The target is a MATH domain-containing protein from Brassicaceae.

Target sequence: MEFVSRLFEKHPEVALEFRSKNPHLRTGYINVLLRLTQKLGKSPQELSNDELSDAGVALTYMADAGFDMGWLDKILEEVKEKKKKEEACLARLQEMKEQLKPLKQKCLELEAQVDKEKAELLEARAPHSFDQYLSS

Starting minibinder: SIEEIEEKIRQAEENLAYFQQEYDTLARRLRRLRRRRHNHDDEEEEEDIEELLEFLEILIKYTRIIIAQLKDQLN

This is the structural model for those sequences.
């Protein structure tokens, strides 16, 4: 509800528009406007594409009834753009994670090769024992 | 013009009265719902009414602000 309050702080003139509408439908318009503004206050990841479509239909319904909905149209488009950006970013993150997996595996394989070479180097440097020749 | 401002004030005061009437009606319905046995449908209706009451409080607040601003323009 705080988001709804902030919207009406910026656009208080909407409250005056209810007088010019069919009085038998005013409570219905109040409810549609409430639900529309609540949807627009959700984060892009909380809003499904179906909810965005429903918001567009509600906005058209209010506009057809004579409400000036230009400010809500702008907000709806901004929400759509934020949702697009979020989805693209998540896709890029997933691709980067898949690219990282084989690189980490290669690092583990190289570390194993380094350990193997270190062991071979230590064996080559080991002092030679001649005790078996002297015993014989 | 003065006539245009006076007409806007009259319309805003009519809307304010309407919003207050709707608030009072929904508040009475909410109190009745809270006193009887609840089922799933009643709980959803209570939540819907509670949200509408909060929204009406916002509408009432800003309608009063607009009326005050319009009356200041006449002075």
């Amino acid at each position: 509800m705080e988001f709804v309050s902030r919207l009406f702080e910026k656009h208080p003139e909407v409250a005056l528009e209810f007088r010019s509408k069919n009085p038998h439908l005013r409570t219905g318009y109040i409810n549609v406007l409430l639900r529309l503004t609540q949807k627009l206050g959700k984060s892009p990841q909380e809003l499904s594409n179906d909810e965005l479509s429903d918001a567009g239909v509600a906005l058209t319904y209010m506009a057809d009834a004579g409400f000036d909905m230009g400010w809500l149209d702008k907000i709806l488009e901004e929400v759509k753009e934020k949702k697009k950006k979020e989805e693209a970013c998540l896709a890029r993150l997933q691709e980067m994670k898949e690219q990282l997996k084989p690189l980490k595996q290669k690092c583990l394989e190289l570390e194993a090769q380094v350990d193997k070479e270190k062991a071979e180097l230590l064996e080559a440097r080991a002092p030679h024992s001649f005790d078996q020749y002297l015993s014989s | 013009s003065i006539e245009e401002i006076e007409e806007k004030i009259r319309q805003a005061e009519e809307n304010l009265a309407y919003f207050q009437q709707e608030y009072d009606t929904l508040a009475r319905r909410l109190r009745r719902l809270r006193r009887r046995r609840h089922n799933h449908d009643d709980e959803e209706e209570e939540e819907d009414i509670e949200e509408l009451l909060e929204f009406l409080e916002i509408l009432i607040k800003y309608t009063r602000i607009i009326i005050a601003q319009l009356k200041d323009q006449l002075n």

Every structure here is computed, and every verdict on binding is a prediction from the modelled interface rather than a measurement.

## Step 1: Positions 18 and 51

Would mutating the binder's tyrosine 18 to aspartate and glutamate 51 to tyrosine likely compromise its hold?

Result: Yes, it likely would, and the variant cannot be placed reliably. In the starting design, which remains the parent, Tyr18 touches target Arg26 and Ile30 and hydrogen-bonds to Thr27, while Glu51 forms a salt bridge with target Arg35. Either mutation could be responsible.

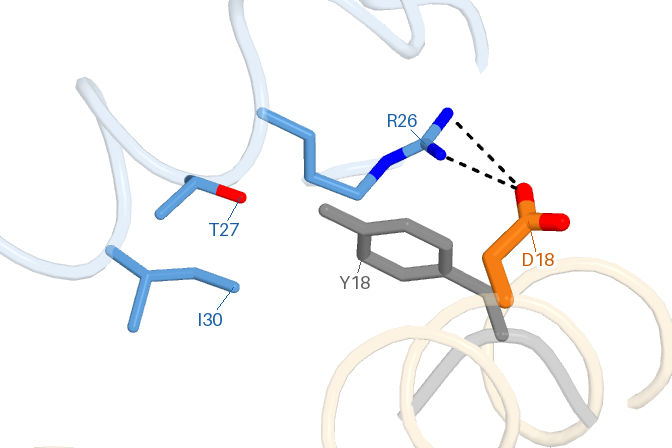
Tyrosine 18 to aspartate, with the old side chain gray, the new one orange, and target Arg26, Thr27 and Ile30 blue. In every panel, a dashed line is a polar contact in that particular model; the description keeps to bonds found in a majority of the models.

## Step 2: Positions 22 and 48

Say we mutate glutamate 22 to aspartate and aspartate 48 to asparagine. Gain, loss, or no real change in binding?

Result: A large predicted gain, making this the parent. The shorter Asp22 trades a hydrogen bond with target Thr27 for packing and a salt bridge with Arg26. Asn48 hydrogen-bonds to target Arg35, replacing a salt bridge. The new charge pair may help, but the mutations share the credit.

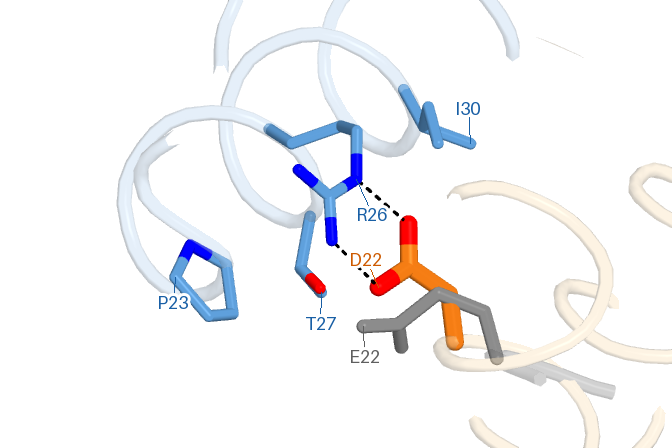
Glutamate 22 to aspartate, near target Arg26 and Thr27.

## Step 3: Positions 22 and 55

Judge aspartate 22 to methionine with phenylalanine 55 to lysine: does binding drop?

Result: Yes, predicted binding drops sharply, and the pose is uncertain. Methionine cannot keep the salt bridge to target Arg26, and lysine's charge probably suits the greasy patch under binder Phe55 poorly: target Val4, Phe8, Ile30, Leu33 and Leu34.

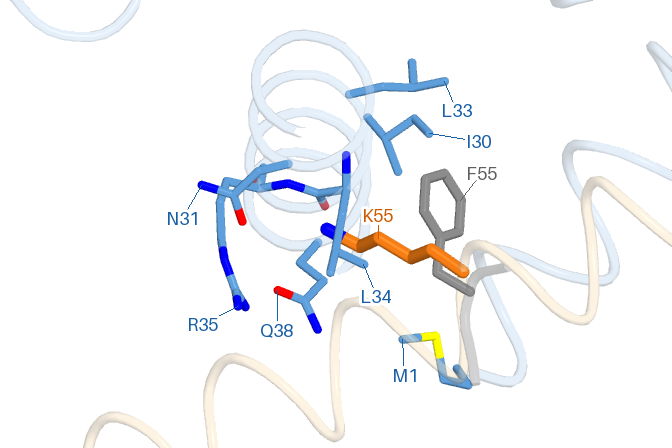
Phenylalanine 55 to lysine, overlaid on the parent's pose near target Ile30, Leu33 and Leu34.

## Step 4: Positions 8 and 54

For binding, is lysine 8 to aspartate with glutamate 54 to phenylalanine an upgrade or a downgrade?

Result: A steep predicted downgrade, with no dependable placement. In the parent, Lys8 has no lasting target contact and Glu54 rests against target Met1. These contacts do not explain the loss.

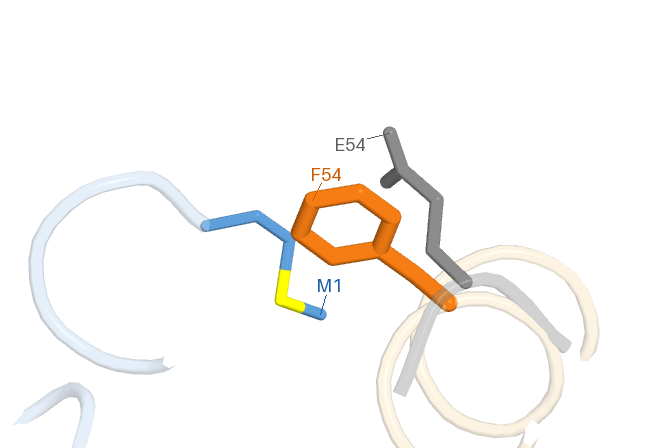
Glutamate 54 to phenylalanine, overlaid on the parent's pose beside target Met1.

## Step 5: Positions 54 and 56

Would glutamate 54 to aspartate and leucine 56 to lysine likely loosen the binder's hold?

Result: Yes, likely by a lot, and the modelled arrangement is doubtful. The parent's Leu56 only grazes target Ile30. A charge near that nonpolar residue may be costly, as may a shorter reach toward target Met1.

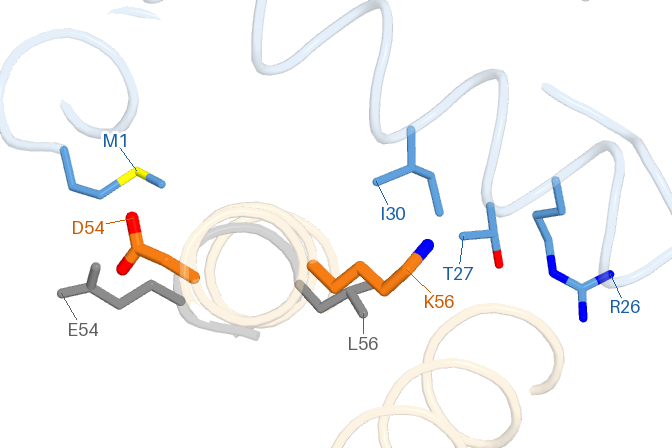
Leucine 56 to lysine and glutamate 54 to aspartate, overlaid on the parent's pose near target Met1 and Ile30.

## Step 6: Positions 55 and 62

Say we mutate phenylalanine 55 to methionine and tyrosine 62 to lysine. Gain, loss, or no real change?

Result: A predicted loss. Met55 reaches the same hydrophobic target residues as phenylalanine, though a flexible chain may fill the space less well. Lys62 keeps the tyrosine's contact with target Phe8 but loses Glu9. Either change could matter.

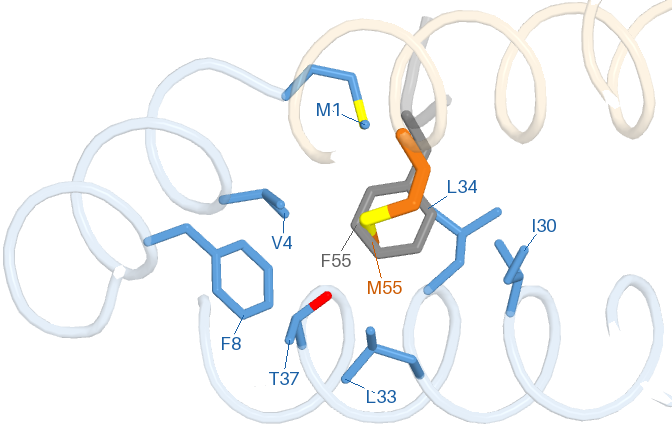
Phenylalanine 55 to methionine, among target Val4, Phe8, Ile30, Leu33 and Leu34.

## Step 7: Positions 22 and 52

Judge aspartate 22 to glutamate with leucine 52 to histidine: does binding drop?

Result: Yes, computed binding falls steeply, with no trustworthy pose. The longer acid may miss target Arg26, as it does in the starting design. The more polar histidine may also disturb the packing of binder Leu52 against target Ile30, Asn31 and Leu34.

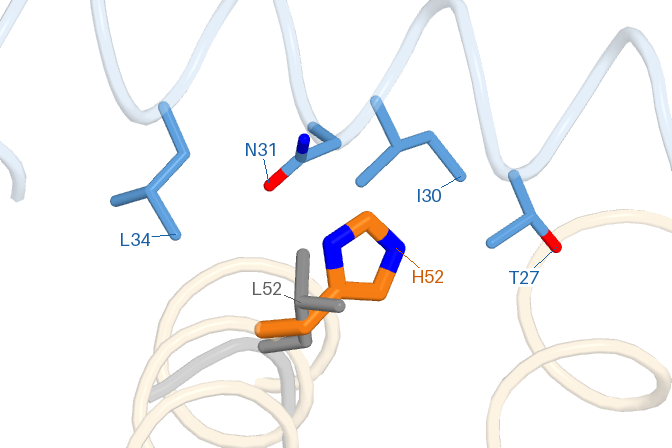
Leucine 52 to histidine, overlaid on the parent's pose near target Ile30, Asn31 and Leu34.

## Step 8: Positions 18 and 52

Is tyrosine 18 to glutamate with leucine 52 to tryptophan an upgrade or a downgrade?

Result: A large predicted downgrade. Glu18 gains a salt bridge with target Arg26 but gives up contact with Lys21. Trp52 touches target Thr27 instead of Ile30, keeping Asn31 and Leu34. Its bulk may fit poorly, though this pair cannot isolate the cause.

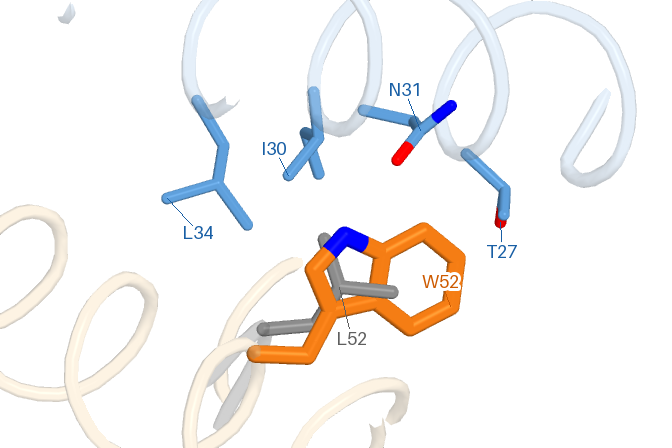
Leucine 52 to tryptophan, beside target Thr27, Ile30, Asn31 and Leu34.

## Step 9: Position 22

Would aspartate 22 to glutamine likely compromise the hold?

Result: Yes, the predicted hold weakens greatly. Gln22 loses the packing and salt bridge with target Arg26 and merely brushes Thr27. Binder Tyr18 regains hydrogen bonds to Thr27, apparently without compensating. This single mutation suggests that a short acid matters at position 22.

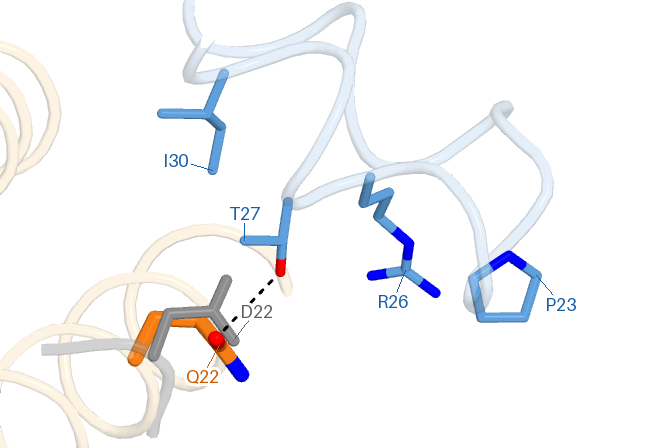
Aspartate 22 to glutamine, near target Arg26 and Thr27.

## Step 10: Positions 15 and 51

Say we mutate asparagine 15 to phenylalanine and glutamate 51 to aspartate. Gain, loss, or no real change?

Result: A heavy predicted loss, leaving the binder's position unclear. A phenylalanine side chain cannot replace the hydrogen bond from Asn15 to the backbone of target Phe18. Aspartate may be too short to reach Glu51's partners, target Arg35 and Gln38.

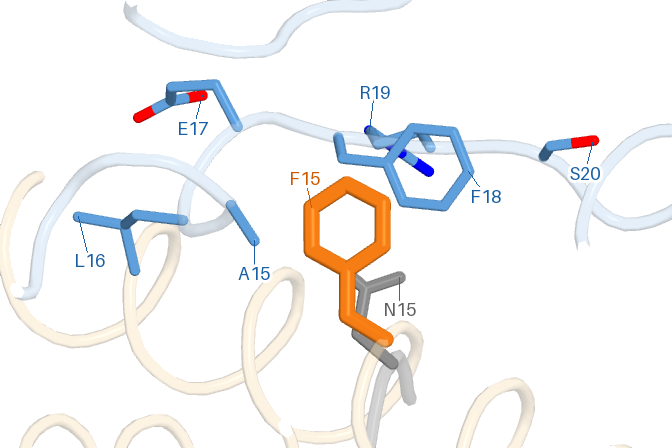
Asparagine 15 to phenylalanine, overlaid on the parent's pose near target Ala15, Phe18 and Arg19.

## Step 11: Position 51

Judge the glutamate 51 to lysine variant: does binding drop?

Result: Yes, predicted binding plunges, and no reliable pose emerges. The parent's Glu51 forms a salt bridge with target Arg35 and a hydrogen bond with Gln38. Reversing its charge probably turns attraction to the arginine into repulsion.

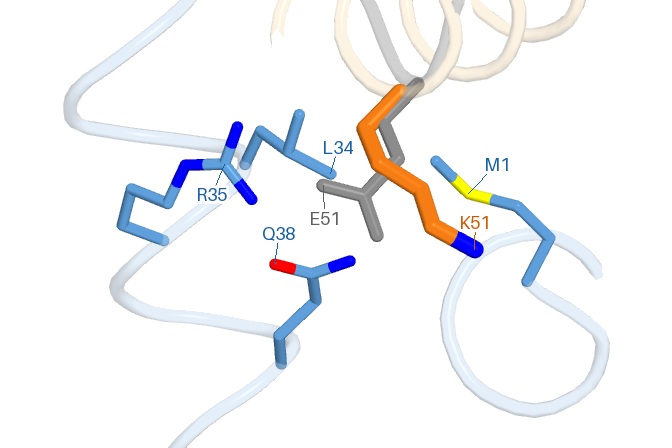
Glutamate 51 to lysine, overlaid on the parent's pose near target Arg35 and Gln38.

## Step 12: Position 18

For binding, is tyrosine 18 to aspartate an upgrade or a downgrade?

Result: A large predicted upgrade, and the new parent. Tyr18 lies against target Lys21 and Arg26; Asp18 keeps the Arg26 contact and adds a salt bridge, joining binder Asp22 at that arginine. The loss in step 1 may therefore reflect the accompanying Tyr51, or that earlier parent's lack of Asp22.

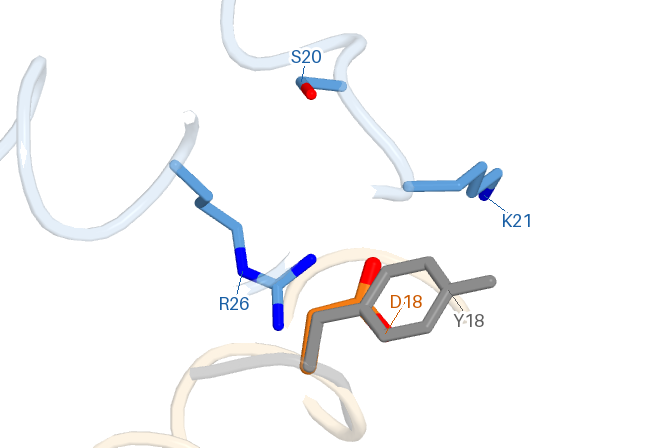
Tyrosine 18 to aspartate, beside target Ser20, Lys21 and Arg26.

## Step 13: Position 18

Would aspartate 18 to asparagine likely weaken the hold?

Result: Yes, the predicted hold is far weaker. Asn18 is about the same size and still touches target Arg26, but the salt bridge disappears. That points to charge as the aspartate's main contribution.

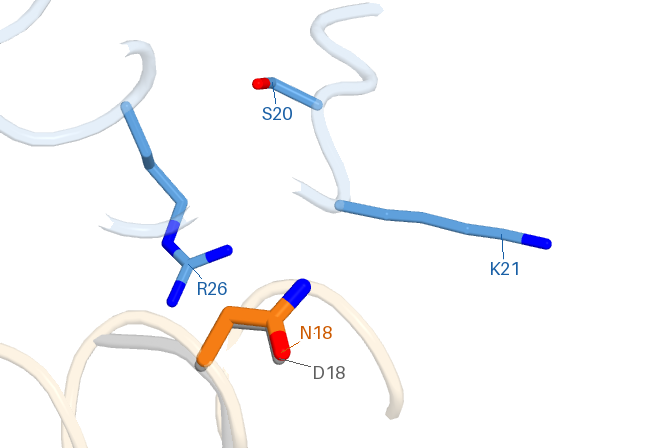
Aspartate 18 to asparagine, beside target Ser20, Lys21 and Arg26.

## Step 14: Positions 62 and 65

Say we mutate tyrosine 62 to alanine and isoleucine 65 to threonine. Gain, loss, or no real change?

Result: A predicted gain, and both mutations carry forward. Ala62 keeps contact with target Pro12 but leaves Phe8 and Glu9, while binder Lys61 gains a salt bridge with Glu9. Binder Ile58 and Ile66 pick up target Val4 and Glu13, respectively. Removing the ring may let the helix settle differently, although position 65, with no persistent contact before or after, could also contribute.

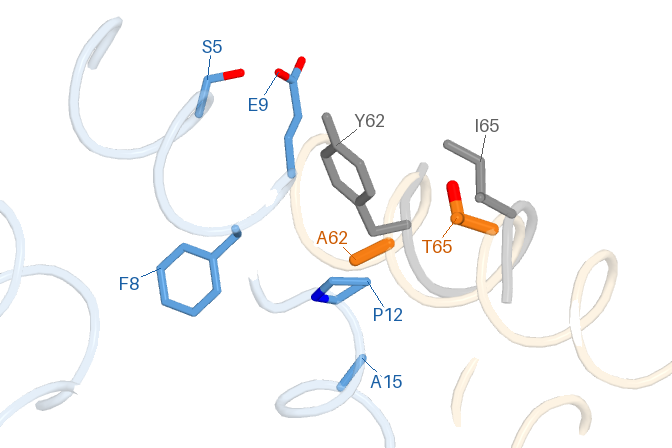
Tyrosine 62 to alanine and isoleucine 65 to threonine, with target Phe8, Glu9 and Pro12.

## Step 15: Positions 15 and 22

Judge asparagine 15 to tryptophan with aspartate 22 to tryptophan: does binding drop?

Result: Yes, modelled binding drops sharply. Trp15 spreads over target Leu16, Phe18, Arg19 and Arg26 but loses the hydrogen bond to Phe18's backbone. Trp22 meets target Arg26 and Ile30 without a salt bridge. Added packing apparently cannot replace these polar interactions.

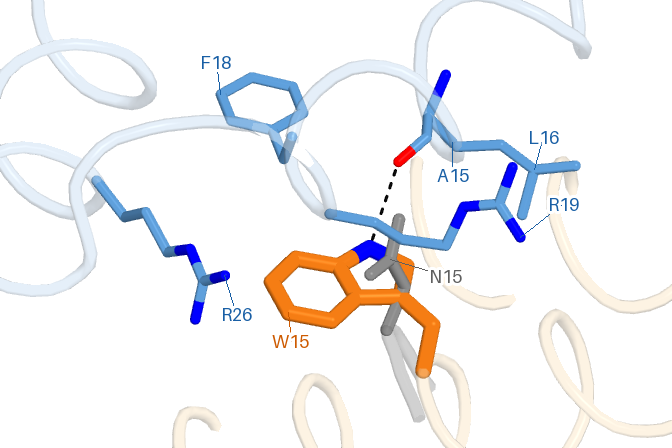
Asparagine 15 to tryptophan, among target Leu16, Phe18, Arg19 and Arg26.

## Step 16: Positions 63 and 66

Is threonine 63 to proline with isoleucine 66 to asparagine an upgrade or a downgrade?

Result: A large predicted downgrade. Pro63 touches target Leu16 instead of Ala15 and may distort the binder's helix. Asn66 only skims target Pro12, Glu13 and Leu16, where isoleucine packs, and binder Lys61 loses its salt bridge with target Glu9.

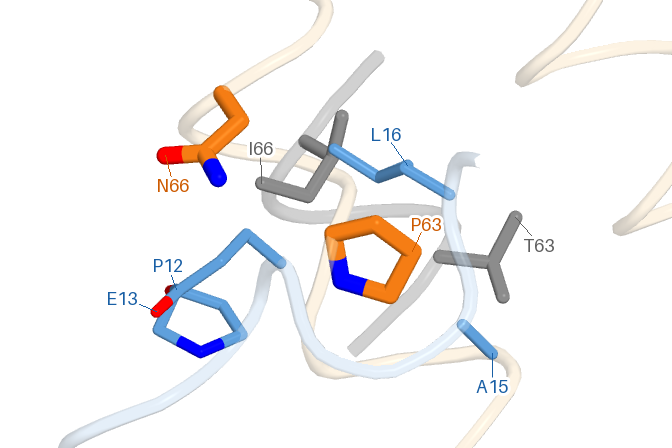
Threonine 63 to proline and isoleucine 66 to asparagine, near target Pro12, Glu13, Ala15 and Leu16.

## What the predictions favor

The best design comes from step 14. It carries Asp18, Asp22, Asn48, Ala62 and Thr65, has a confidently modelled interface, and is predicted to bind far better than the start.

Final minibinder: SIEEIEEKIRQAEENLADFQQDYDTLARRLRRLRRRRHNHDDEEEEENIEELLEFLEILIKATRTIIAQLKDQLN

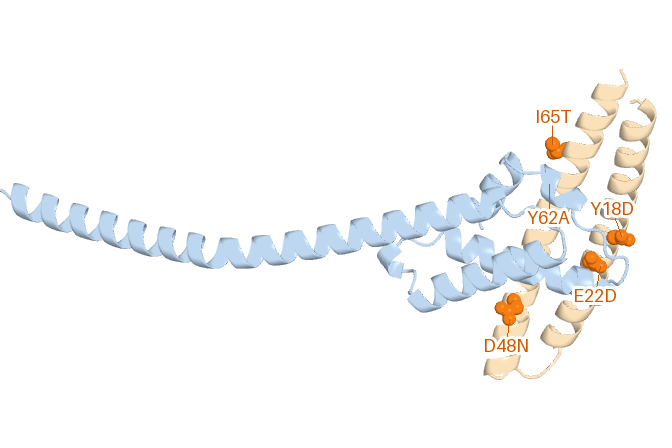
The whole final complex, with the target pale blue, the binder pale orange, and side chains that differ from the start as orange spheres.

The predictions most clearly favor acids facing the target's arginines: binder Asp18 and Asp22 at Arg26, and binder Glu51 at Arg35. Single mutations support all three. The best model also has binder Asn15 hydrogen-bonding to the target's backbone and binder Lys61 pairing with target Glu9.

The evidence on packing is less direct, resting on contacts and paired mutations. It favors hydrophobic Phe19, Leu52, Phe55, Ile58 and Leu59 on the binder, covering the patch around target Phe8, Ile30 and Leu34. Near target Pro12, it favors binder Ile66 and accepts a small residue at 62.

The predictions argue against neutralizing Asp18 or Asp22, or reversing the charge at 51. More tentatively, they disfavor large rings at 15, 22 and 52, polar replacements at 52, 55, 56 and 66, and proline at 63.